The surface covered by the binder is a basic and hydrophobic face of the PepSY domain-containing protein from Shewanella, formed by neighboring strands and the loop that joins two of them. The binder is a minibinder of 76 residues. All structures and outcomes described here are computed; none has been measured.

Target sequence: MHAGPFAKPERTTQGQEAKLKVRSGDEAARLVKQAYGGKVLRVQSVKVNGNPGYRVKLLQDSGRIVYVSVDARSGRLQAN

Starting binder sequence: MIVELEGAIVTIIKDEDGDAQVIIRGKDKKGRPIELYAFMPKNENGLKLNEKEFFKYYSEETKEKIKKYARIVINQ

This is the structural model for those sequences.
Amino acid sequence: MHAGPFAKPERTTQGQEAKLKVRSGDEAARLVKQAYGGKVLRVQSVKVNGNPGYRVKLLQDSGRIVYVSVDARSGRLQAN
Amino acid sequence: MIVELEGAIVTIIKDEDGDAQVIIRGKDKKGRPIELYAFMPKNENGLKLNEKEFFKYYSEETKEKIKKYARIVINQ
Repeated sequence: MHAGPFAKPERTTQGQEAKLKVRSGDEAARLVKQAYGGKVLRVQSVKVNGNPGYRVKLLQDSGRIVYVSVDARSGRLQAN
Repeated sequence: MIVELEGAIVTIIKDEDGDAQVIIRGKDKKGRPIELYAFMPKNENGLKLNEKEFFKYYSEETKEKIKKYARIVINQ
């Protein structure tokens, strides 16, 4: 009899097609801030290249407002 | 460095969220073009300049630069 619900330290990894490299809006904001600096003003869940993703509104140190798309599957950032 | 803007033009561009990008264009004393940017978050009274909210999102370095130049514009 295997250990039931009390022990789940490691599980066989299942298929990876739904696995996301960026798992939250907060993570998307951190990546955008790390890559571009500035201050994150808003994060919206959107589709990016057909994948789940985020559109991050960023206030750059210069005072410019820019938007950065984050593809949640690939982790790719693209300034728009 | 101190930059004074003569004849500065202020452009205000409202975005889809109701916030505004403020662009201040002018020339310094040596005739060099100067372009400054500011952010004005949406508020219910329109685009009133409120110094606290105007600078809320800027680094201290950027804030000091804007205070030097935008005194000509913000005090209008």

On the target, Arg42, Arg55 and Lys57 supply positive charge, Leu41, Leu59 and Ile65 supply hydrophobic surface, and Asp61, Ser62 and Gly63 lie at or beside the connecting loop. The starting binder meets the charges with Asp15, Glu16, Asp17 and Asp19. Its Gln21 and Tyr37 lie along Gly63, Arg64 and Ile65, while Phe39 and Tyr57 cover the hydrophobic surface. Each variant below is compared with the current lead, the best design so far, and replaces it only if favored.

### Asp15→Gln / Lys48→Tyr

This double variant is favored by the calculation and becomes the current lead. On binder strand 2, Asp15 forms a salt bridge with target Lys57; Gln15 keeps only a hydrogen bond to it. In a binder loop, Lys48 touches nothing steadily, whereas Tyr48 packs on target Leu59. The new aromatic contact may outweigh the lost charge pairing, but the two mutations are not separated.

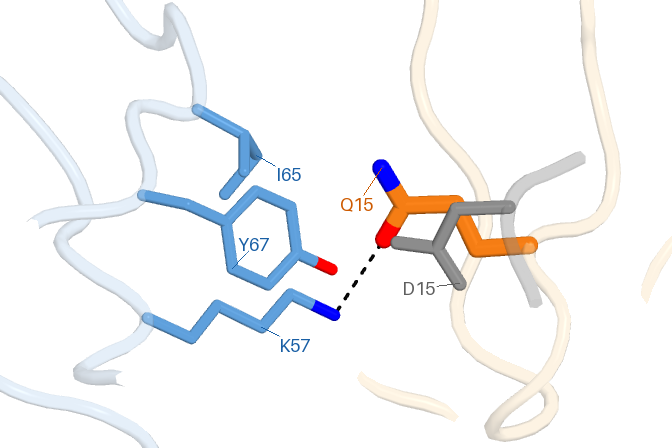
Asp15→Gln, with the old side chain in gray, the new one in orange and target residues Lys57, Ile65 and Tyr67 in blue. Throughout, dashed lines are the polar contacts of just the one model drawn; only those that persist from model to model count as bonds in the text.

### Glu16→Asp

The calculation neither favors nor disfavors this mutation, and the current lead stays. Residue 16 sits in a binder loop facing target Arg55. Glu16 and Asp16 both form a salt bridge with that arginine, so the preserved negative charge probably accounts for the unchanged result.

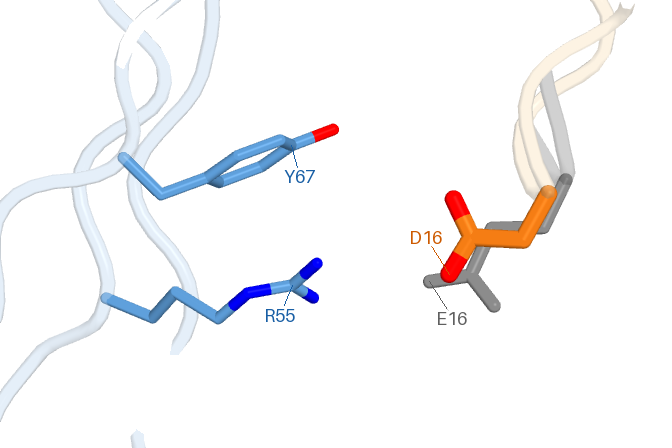
Glu16→Asp beside target residues Arg55 and Tyr67.

### Phe39→Ile / Leu49→Ile

The pair is disfavored, so neither mutation is carried forward. Phe39, on binder strand 4, packs on target Leu41, Lys57, Leu59 and Ile65; Ile39 retains only Leu41 and Ile65. The loop residue Leu49 makes just fleeting contact with Asp61 and Ser62, and Ile49 makes none that lasts. Tyr48 gains packing on Lys39 and Leu41, without rescuing the variant. The smaller side chain at 39 plausibly covers less hydrophobic surface, though the pair leaves its share of the loss open.

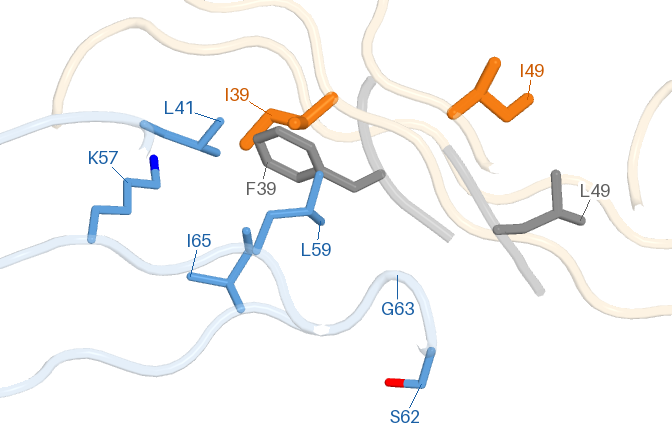
Phe39→Ile and Leu49→Ile near target residues Leu41, Lys57, Leu59, Ser62, Gly63 and Ile65.

### Gln15→Asp / Glu16→Leu

Favored by the calculation, this variant becomes the current lead, with Tyr48 retained. Asp15 restores the salt bridge with target Lys57 in place of the hydrogen bond from Gln15. Leu16 gives up the salt bridge with Arg55 and finds no steady partner. The regained charge pairing at 15 is a reasonable explanation for the gain, but the effect of Leu16 cannot be read separately.

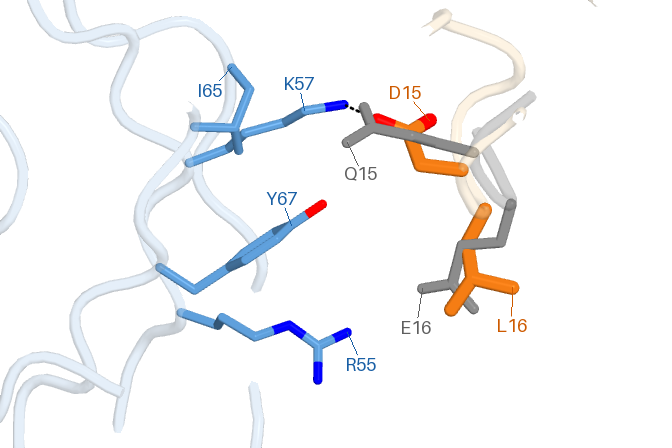
Gln15→Asp and Glu16→Leu with target residues Arg55, Lys57, Ile65 and Tyr67.

### Gln21→Tyr

The calculation disfavors this mutation. Residue 21, on binder strand 3, packs on target Ile65 as either glutamine or tyrosine. Elsewhere the variant even gains contacts: Asp19 forms a salt bridge with Arg42, Tyr37 hydrogen-bonds to Arg64, and Tyr48 packs on Lys39. The listed contacts therefore do not explain the loss. The current lead keeps Gln21.

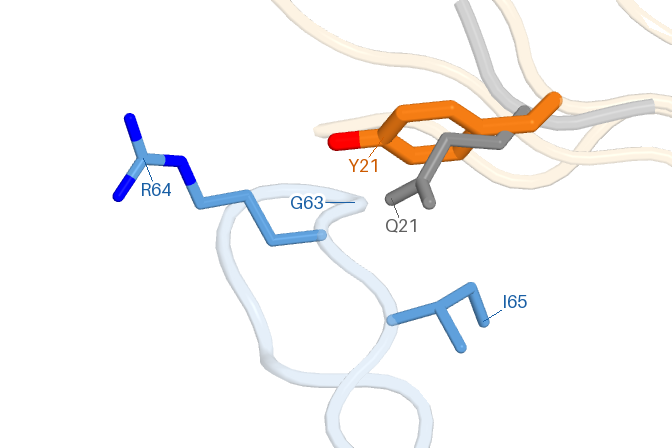
Gln21→Tyr facing target residues Gly63, Arg64 and Ile65.

### Phe39→Tyr

Here too the mutation is disfavored, and Phe39 stays. Tyr39 keeps the packing of Phe39 on target Leu41, Lys57, Leu59 and Ile65, and adds a hydrogen bond to Lys57. An extra polar contact is thus no guarantee of a better prediction. The added hydroxyl may suit this largely hydrophobic patch poorly, but the contacts alone do not show why.

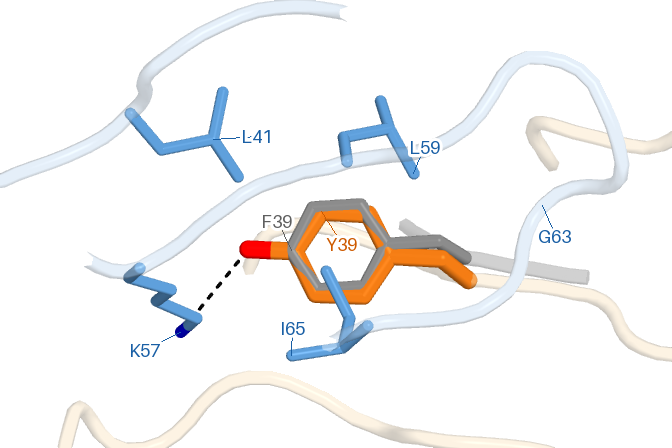
Phe39→Tyr among target residues Leu41, Lys57, Leu59, Gly63 and Ile65.

### Asp17→Leu / Gln21→Met

This pair is strongly disfavored by the calculation. In the current lead, Asp17 sits in a binder loop, packs on target Arg42 and forms salt bridges with Arg42 and Lys57; Gln21 packs on Ile65. The variant's placement on the target is not predicted reliably, so its new contacts cannot be read. Leucine cannot replace the charge of Asp17, a likely contributor, but Met21 changes at the same time.

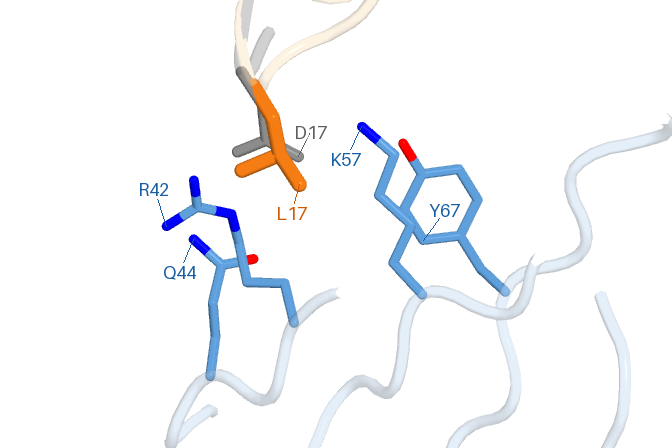
Asp17→Leu, the variant laid onto the earlier design's pose, with target residues Arg42, Gln44, Lys57 and Tyr67.

### Tyr48→Gln

Glutamine at 48 is strongly disfavored, and the current lead retains Tyr48. The tyrosine packs on target Leu59, while Gln48 has no steady contact. Leu16 gains packing on Tyr67 and Gln21 on Arg64, yet these do not compensate. Losing an aromatic side chain from a hydrophobic neighbor is the simplest inference.

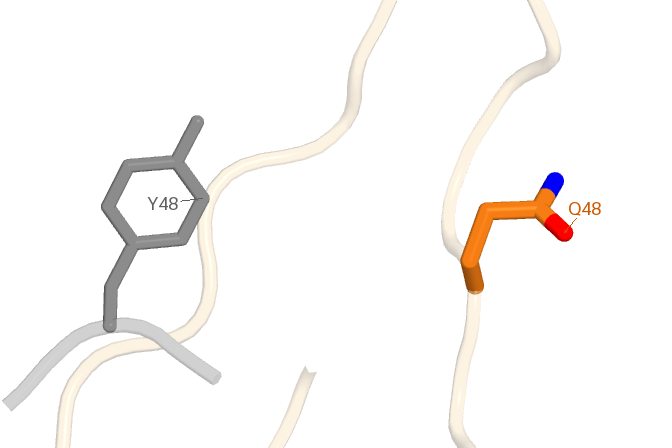
Tyr48→Gln, with the old binder laid onto the new pose and no target residue close enough to be drawn.

### Leu49→Ile

Tested alone, this mutation is favored by the calculation, and Ile49 enters the current lead. Leu49 only grazes target Asp61, Ser62 and Gly63, and Ile49 has no steady contact at all. The gain is therefore not explained by direct contacts with the target.

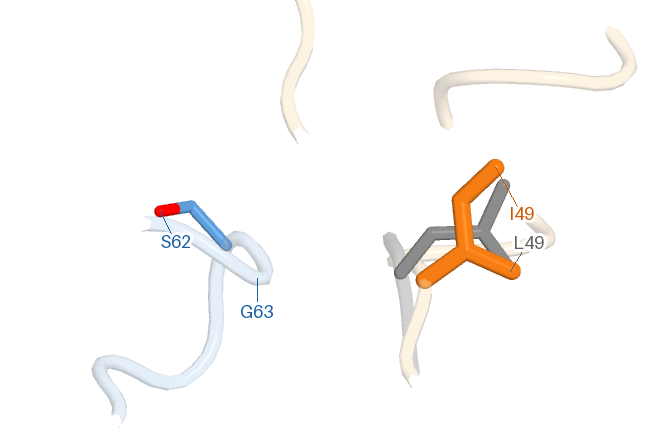
Leu49→Ile near target residues Ser62 and Gly63.

### Leu16→Glu / Ile49→Asn

The calculation strongly disfavors this combination, and both mutations are dropped. Glu16 gains a salt bridge with target Arg55 and packs on Tyr67, whereas residue 49 lacks a steady contact before and after. The binder also shifts on the target: Gln21 gains hydrogen bonds to the backbone of Gly63 and Ile65, but Tyr48 loses Leu59 and Asn50 loses Ser62. The lost packing of Tyr48 may contribute; which mutation causes the shift is unknown.

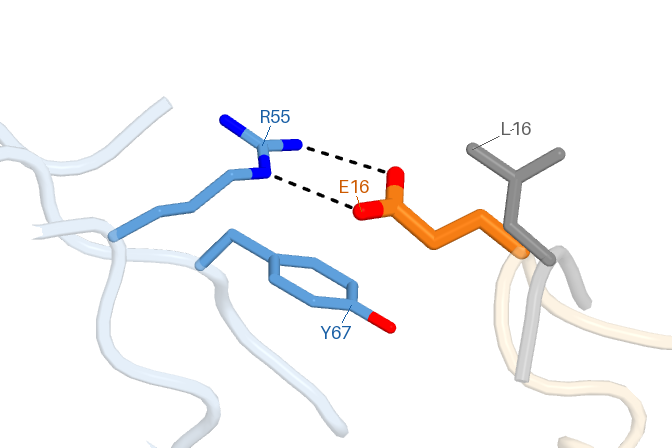
Leu16→Glu beside target residues Arg55 and Tyr67.

### Tyr37→Phe / Gly46→Ile

Strongly disfavored, this variant leaves the current lead unchanged. On binder strand 4, Phe37 packs on target Gly63 and Arg64 just as Tyr37 does, and loop residue 46 has no steady contact in either form. Farther away, Phe39 loses packing on Lys57 and Tyr48 loses Leu59. Those losses may matter, but they cannot be assigned to either mutation.

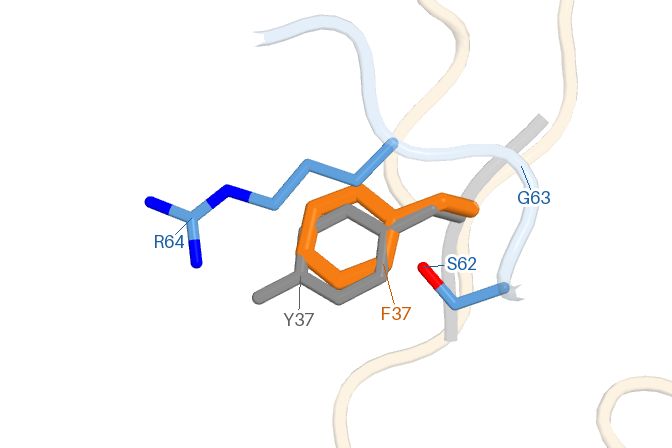
Tyr37→Phe over target residues Ser62, Gly63 and Arg64.

### Asp15→Met

This mutation is strongly disfavored by the calculation, so Asp15 remains. Met15 exchanges the salt bridge with target Lys57 for packing on Ile65. Gln21 gains hydrogen bonds to the backbone of Gly63 and Ile65, and Tyr37 gains packing on Ser62, while Asn50 loses its own contact there. The probable cost is an unpaired lysine charge, which hydrophobic packing does not replace.

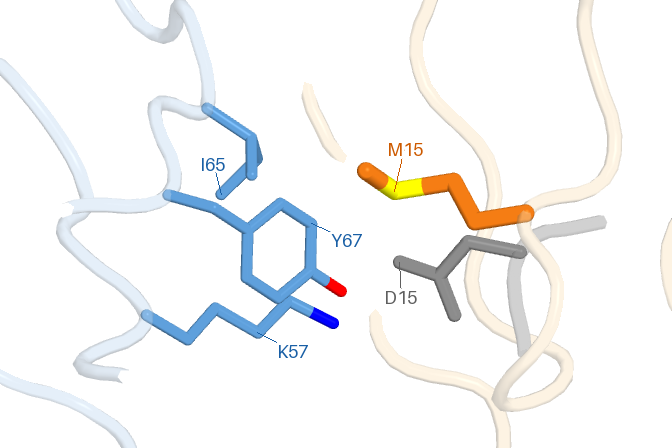
Asp15→Met with target residues Lys57, Ile65 and Tyr67.

### Leu16→Glu / Pro41→Ala

The calculation favors this pair, and both mutations join the current lead. Glu16 forms a salt bridge with target Arg55, where Leu16 had no steady partner. Residue 41, in a binder loop, touches nothing steadily as proline or alanine. Phe39 loses its packing on Lys57. The new charge pairing is a plausible source of the gain, though a contribution from Ala41 cannot be excluded.

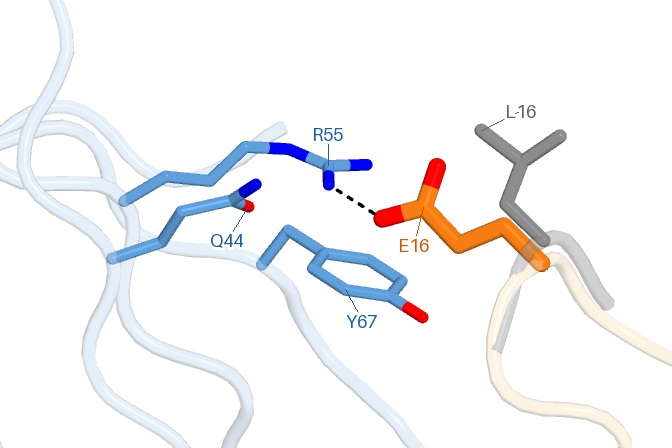
Leu16→Glu near target residues Gln44, Arg55 and Tyr67.

### Glu16→Thr / Asp19→Gln

Together these mutations are disfavored. Thr16 loses the salt bridge with target Arg55. On binder strand 3, Asp19 pairs with Lys57, but Gln19 only brushes Leu41 and Lys57. Both changes remove negative charge facing a basic surface, which likely explains the direction of the result but not each mutation's share. The current lead keeps both acids.

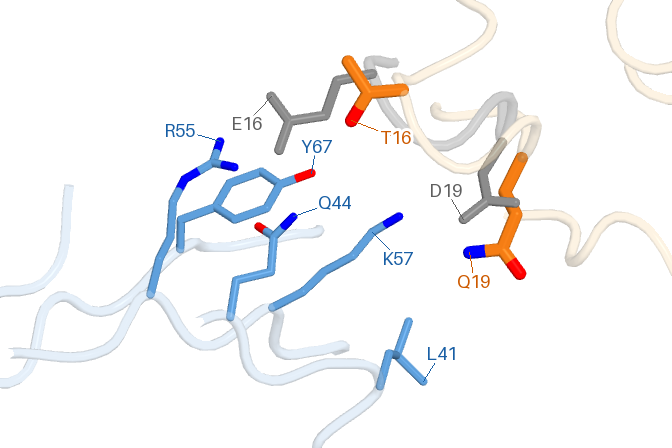
Glu16→Thr and Asp19→Gln with target residues Leu41, Gln44, Arg55, Lys57 and Tyr67.

### Tyr48→Leu

Leucine at 48 is disfavored by the calculation. In the current lead, Tyr48 packs on target Leu59, Asp61 and Gly63, and its side chain hydrogen-bonds to the backbone of Asp61. Leu48 makes only slight contact with Leu59 and Gly63. Leucine is hydrophobic but lacks both the aromatic ring and the hydroxyl, so it probably cannot replace this mixed contact.

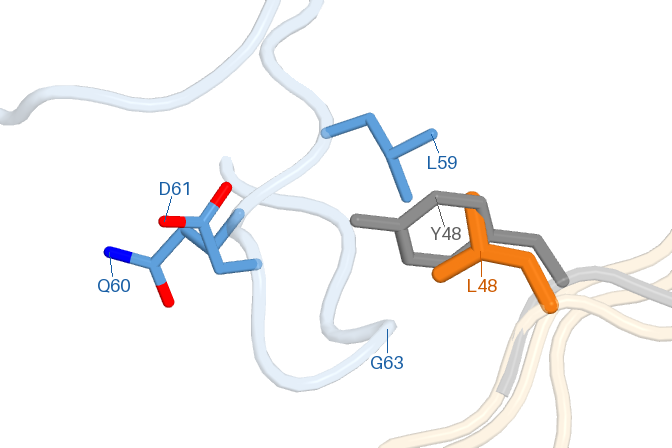
Tyr48→Leu against target residues Leu59, Gln60, Asp61 and Gly63.

### Glu16→Lys / Tyr37→Met

This pair is strongly disfavored, and the current lead stands. Lys16 places a positive charge close to target Arg55, replacing a salt bridge with likely repulsion, although it packs on Tyr67. Met37 keeps Gly63 but loses Arg64. Asp17 gains a hydrogen bond to Tyr67 and Asp19 a salt bridge with Arg42, without offsetting the loss. The two mutations' effects remain combined.

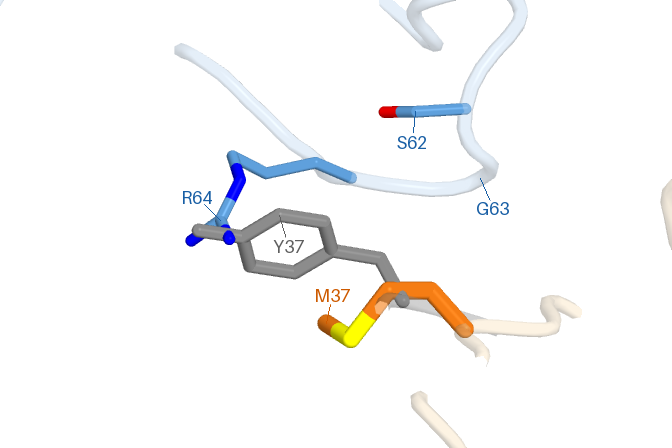
Tyr37→Met over target residues Ser62, Gly63 and Arg64.

### Asp15→Ser

The calculation strongly disfavors serine here, and Asp15 is kept. Ser15 is small and uncharged, and it merely grazes target Lys57 where Asp15 forms a salt bridge. Gln21 gains packing on Arg64 and hydrogen bonds to the backbone of Gly63 and Ile65. These gains evidently do not make up for the lost charge pairing, the likeliest cause.

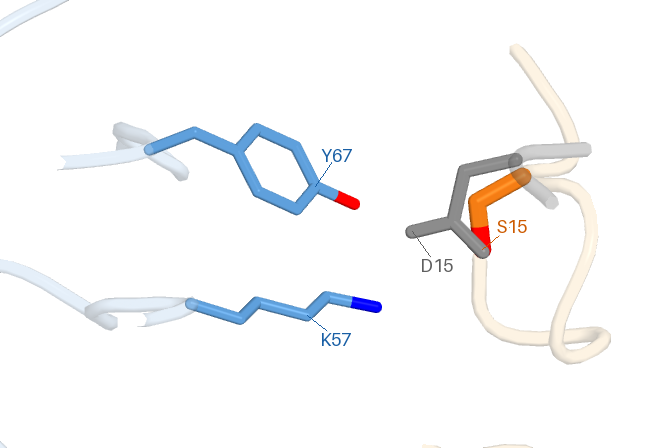
Asp15→Ser beside target residues Lys57 and Tyr67.

### Asp19→Glu / Asn50→Leu

This variant is strongly disfavored and is not carried forward. Glu19 keeps the salt bridge with target Lys57 and adds one with Arg42. In a binder loop, Asn50 grazes Asp61 and Ser62, while Leu50 grazes Leu59. Gln21 and Asp17 gain contacts, but Tyr48 loses its packing on Leu59. That loss may contribute, although the pair does not reveal which mutation is responsible.

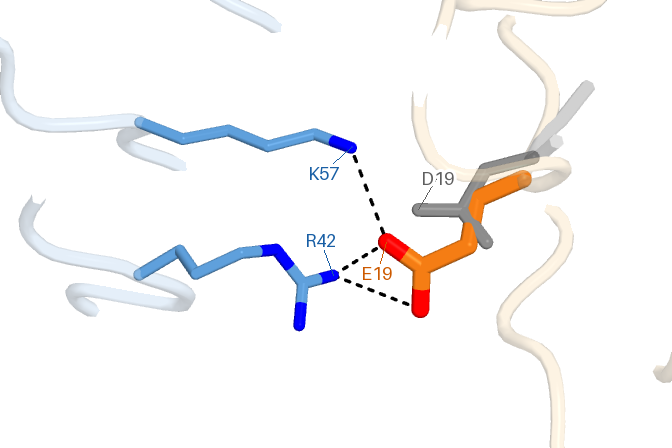
Asp19→Glu facing target residues Arg42 and Lys57.

### What this target wants from a binder

The best design is the lead reached with Leu16→Glu / Pro41→Ala. It differs from the starting binder by Lys48→Tyr, Leu49→Ile and Pro41→Ala, and the calculation strongly favors it over that start.

Final binder sequence: MIVELEGAIVTIIKDEDGDAQVIIRGKDKKGRPIELYAFMAKNENGLYINEKEFFKYYSEETKEKIKKYARIVINQ

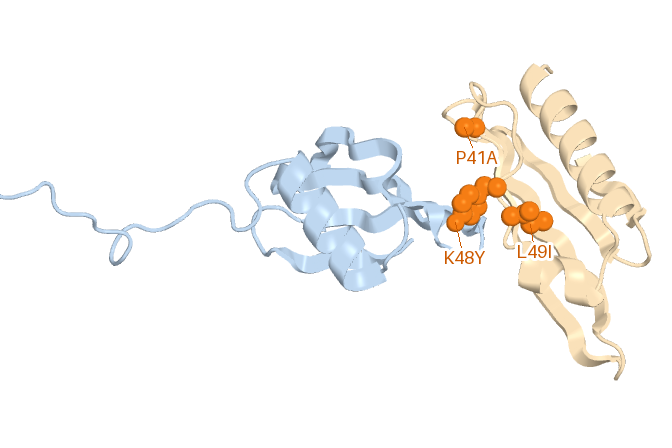
The complete final complex, with the target in pale blue, the binder in pale orange and the side chains that differ from the start as orange spheres.

The predictions favor acidic side chains against the target's basic strands. Asp15 has the clearest support: methionine and serine each fail to replace its pairing with Lys57. At 16, aspartate performs like glutamate, and an acid can pair with Arg55; leucine also appears in a favored pair, so the need is less strict. Asp17 and Asp19 pair with Lys57, and Asp17 also with Arg42, but their replacements were tested only in combinations. The result with Glu19 cautions against assuming that more salt bridges mean a better design.

The hydrophobic patch of Leu41, Leu59 and Ile65 favors Phe39 over tyrosine, and probably over isoleucine. Near Leu59 and Asp61, the predictions favor Tyr48, which combines aromatic packing with hydrogen bonding; glutamine and leucine are both poorer. Gln21 is preferred to tyrosine beside Ile65 for reasons the contacts do not show. Tyr37 is best kept over Gly63 and Arg64, though its replacements were never isolated.

Ile49 is favored despite lacking a steady contact, so positions beyond the direct interface also deserve testing. The main things to avoid are losing the acid at 15, losing the aromatic ring at 48, and, more tentatively, placing positive charge near Arg55.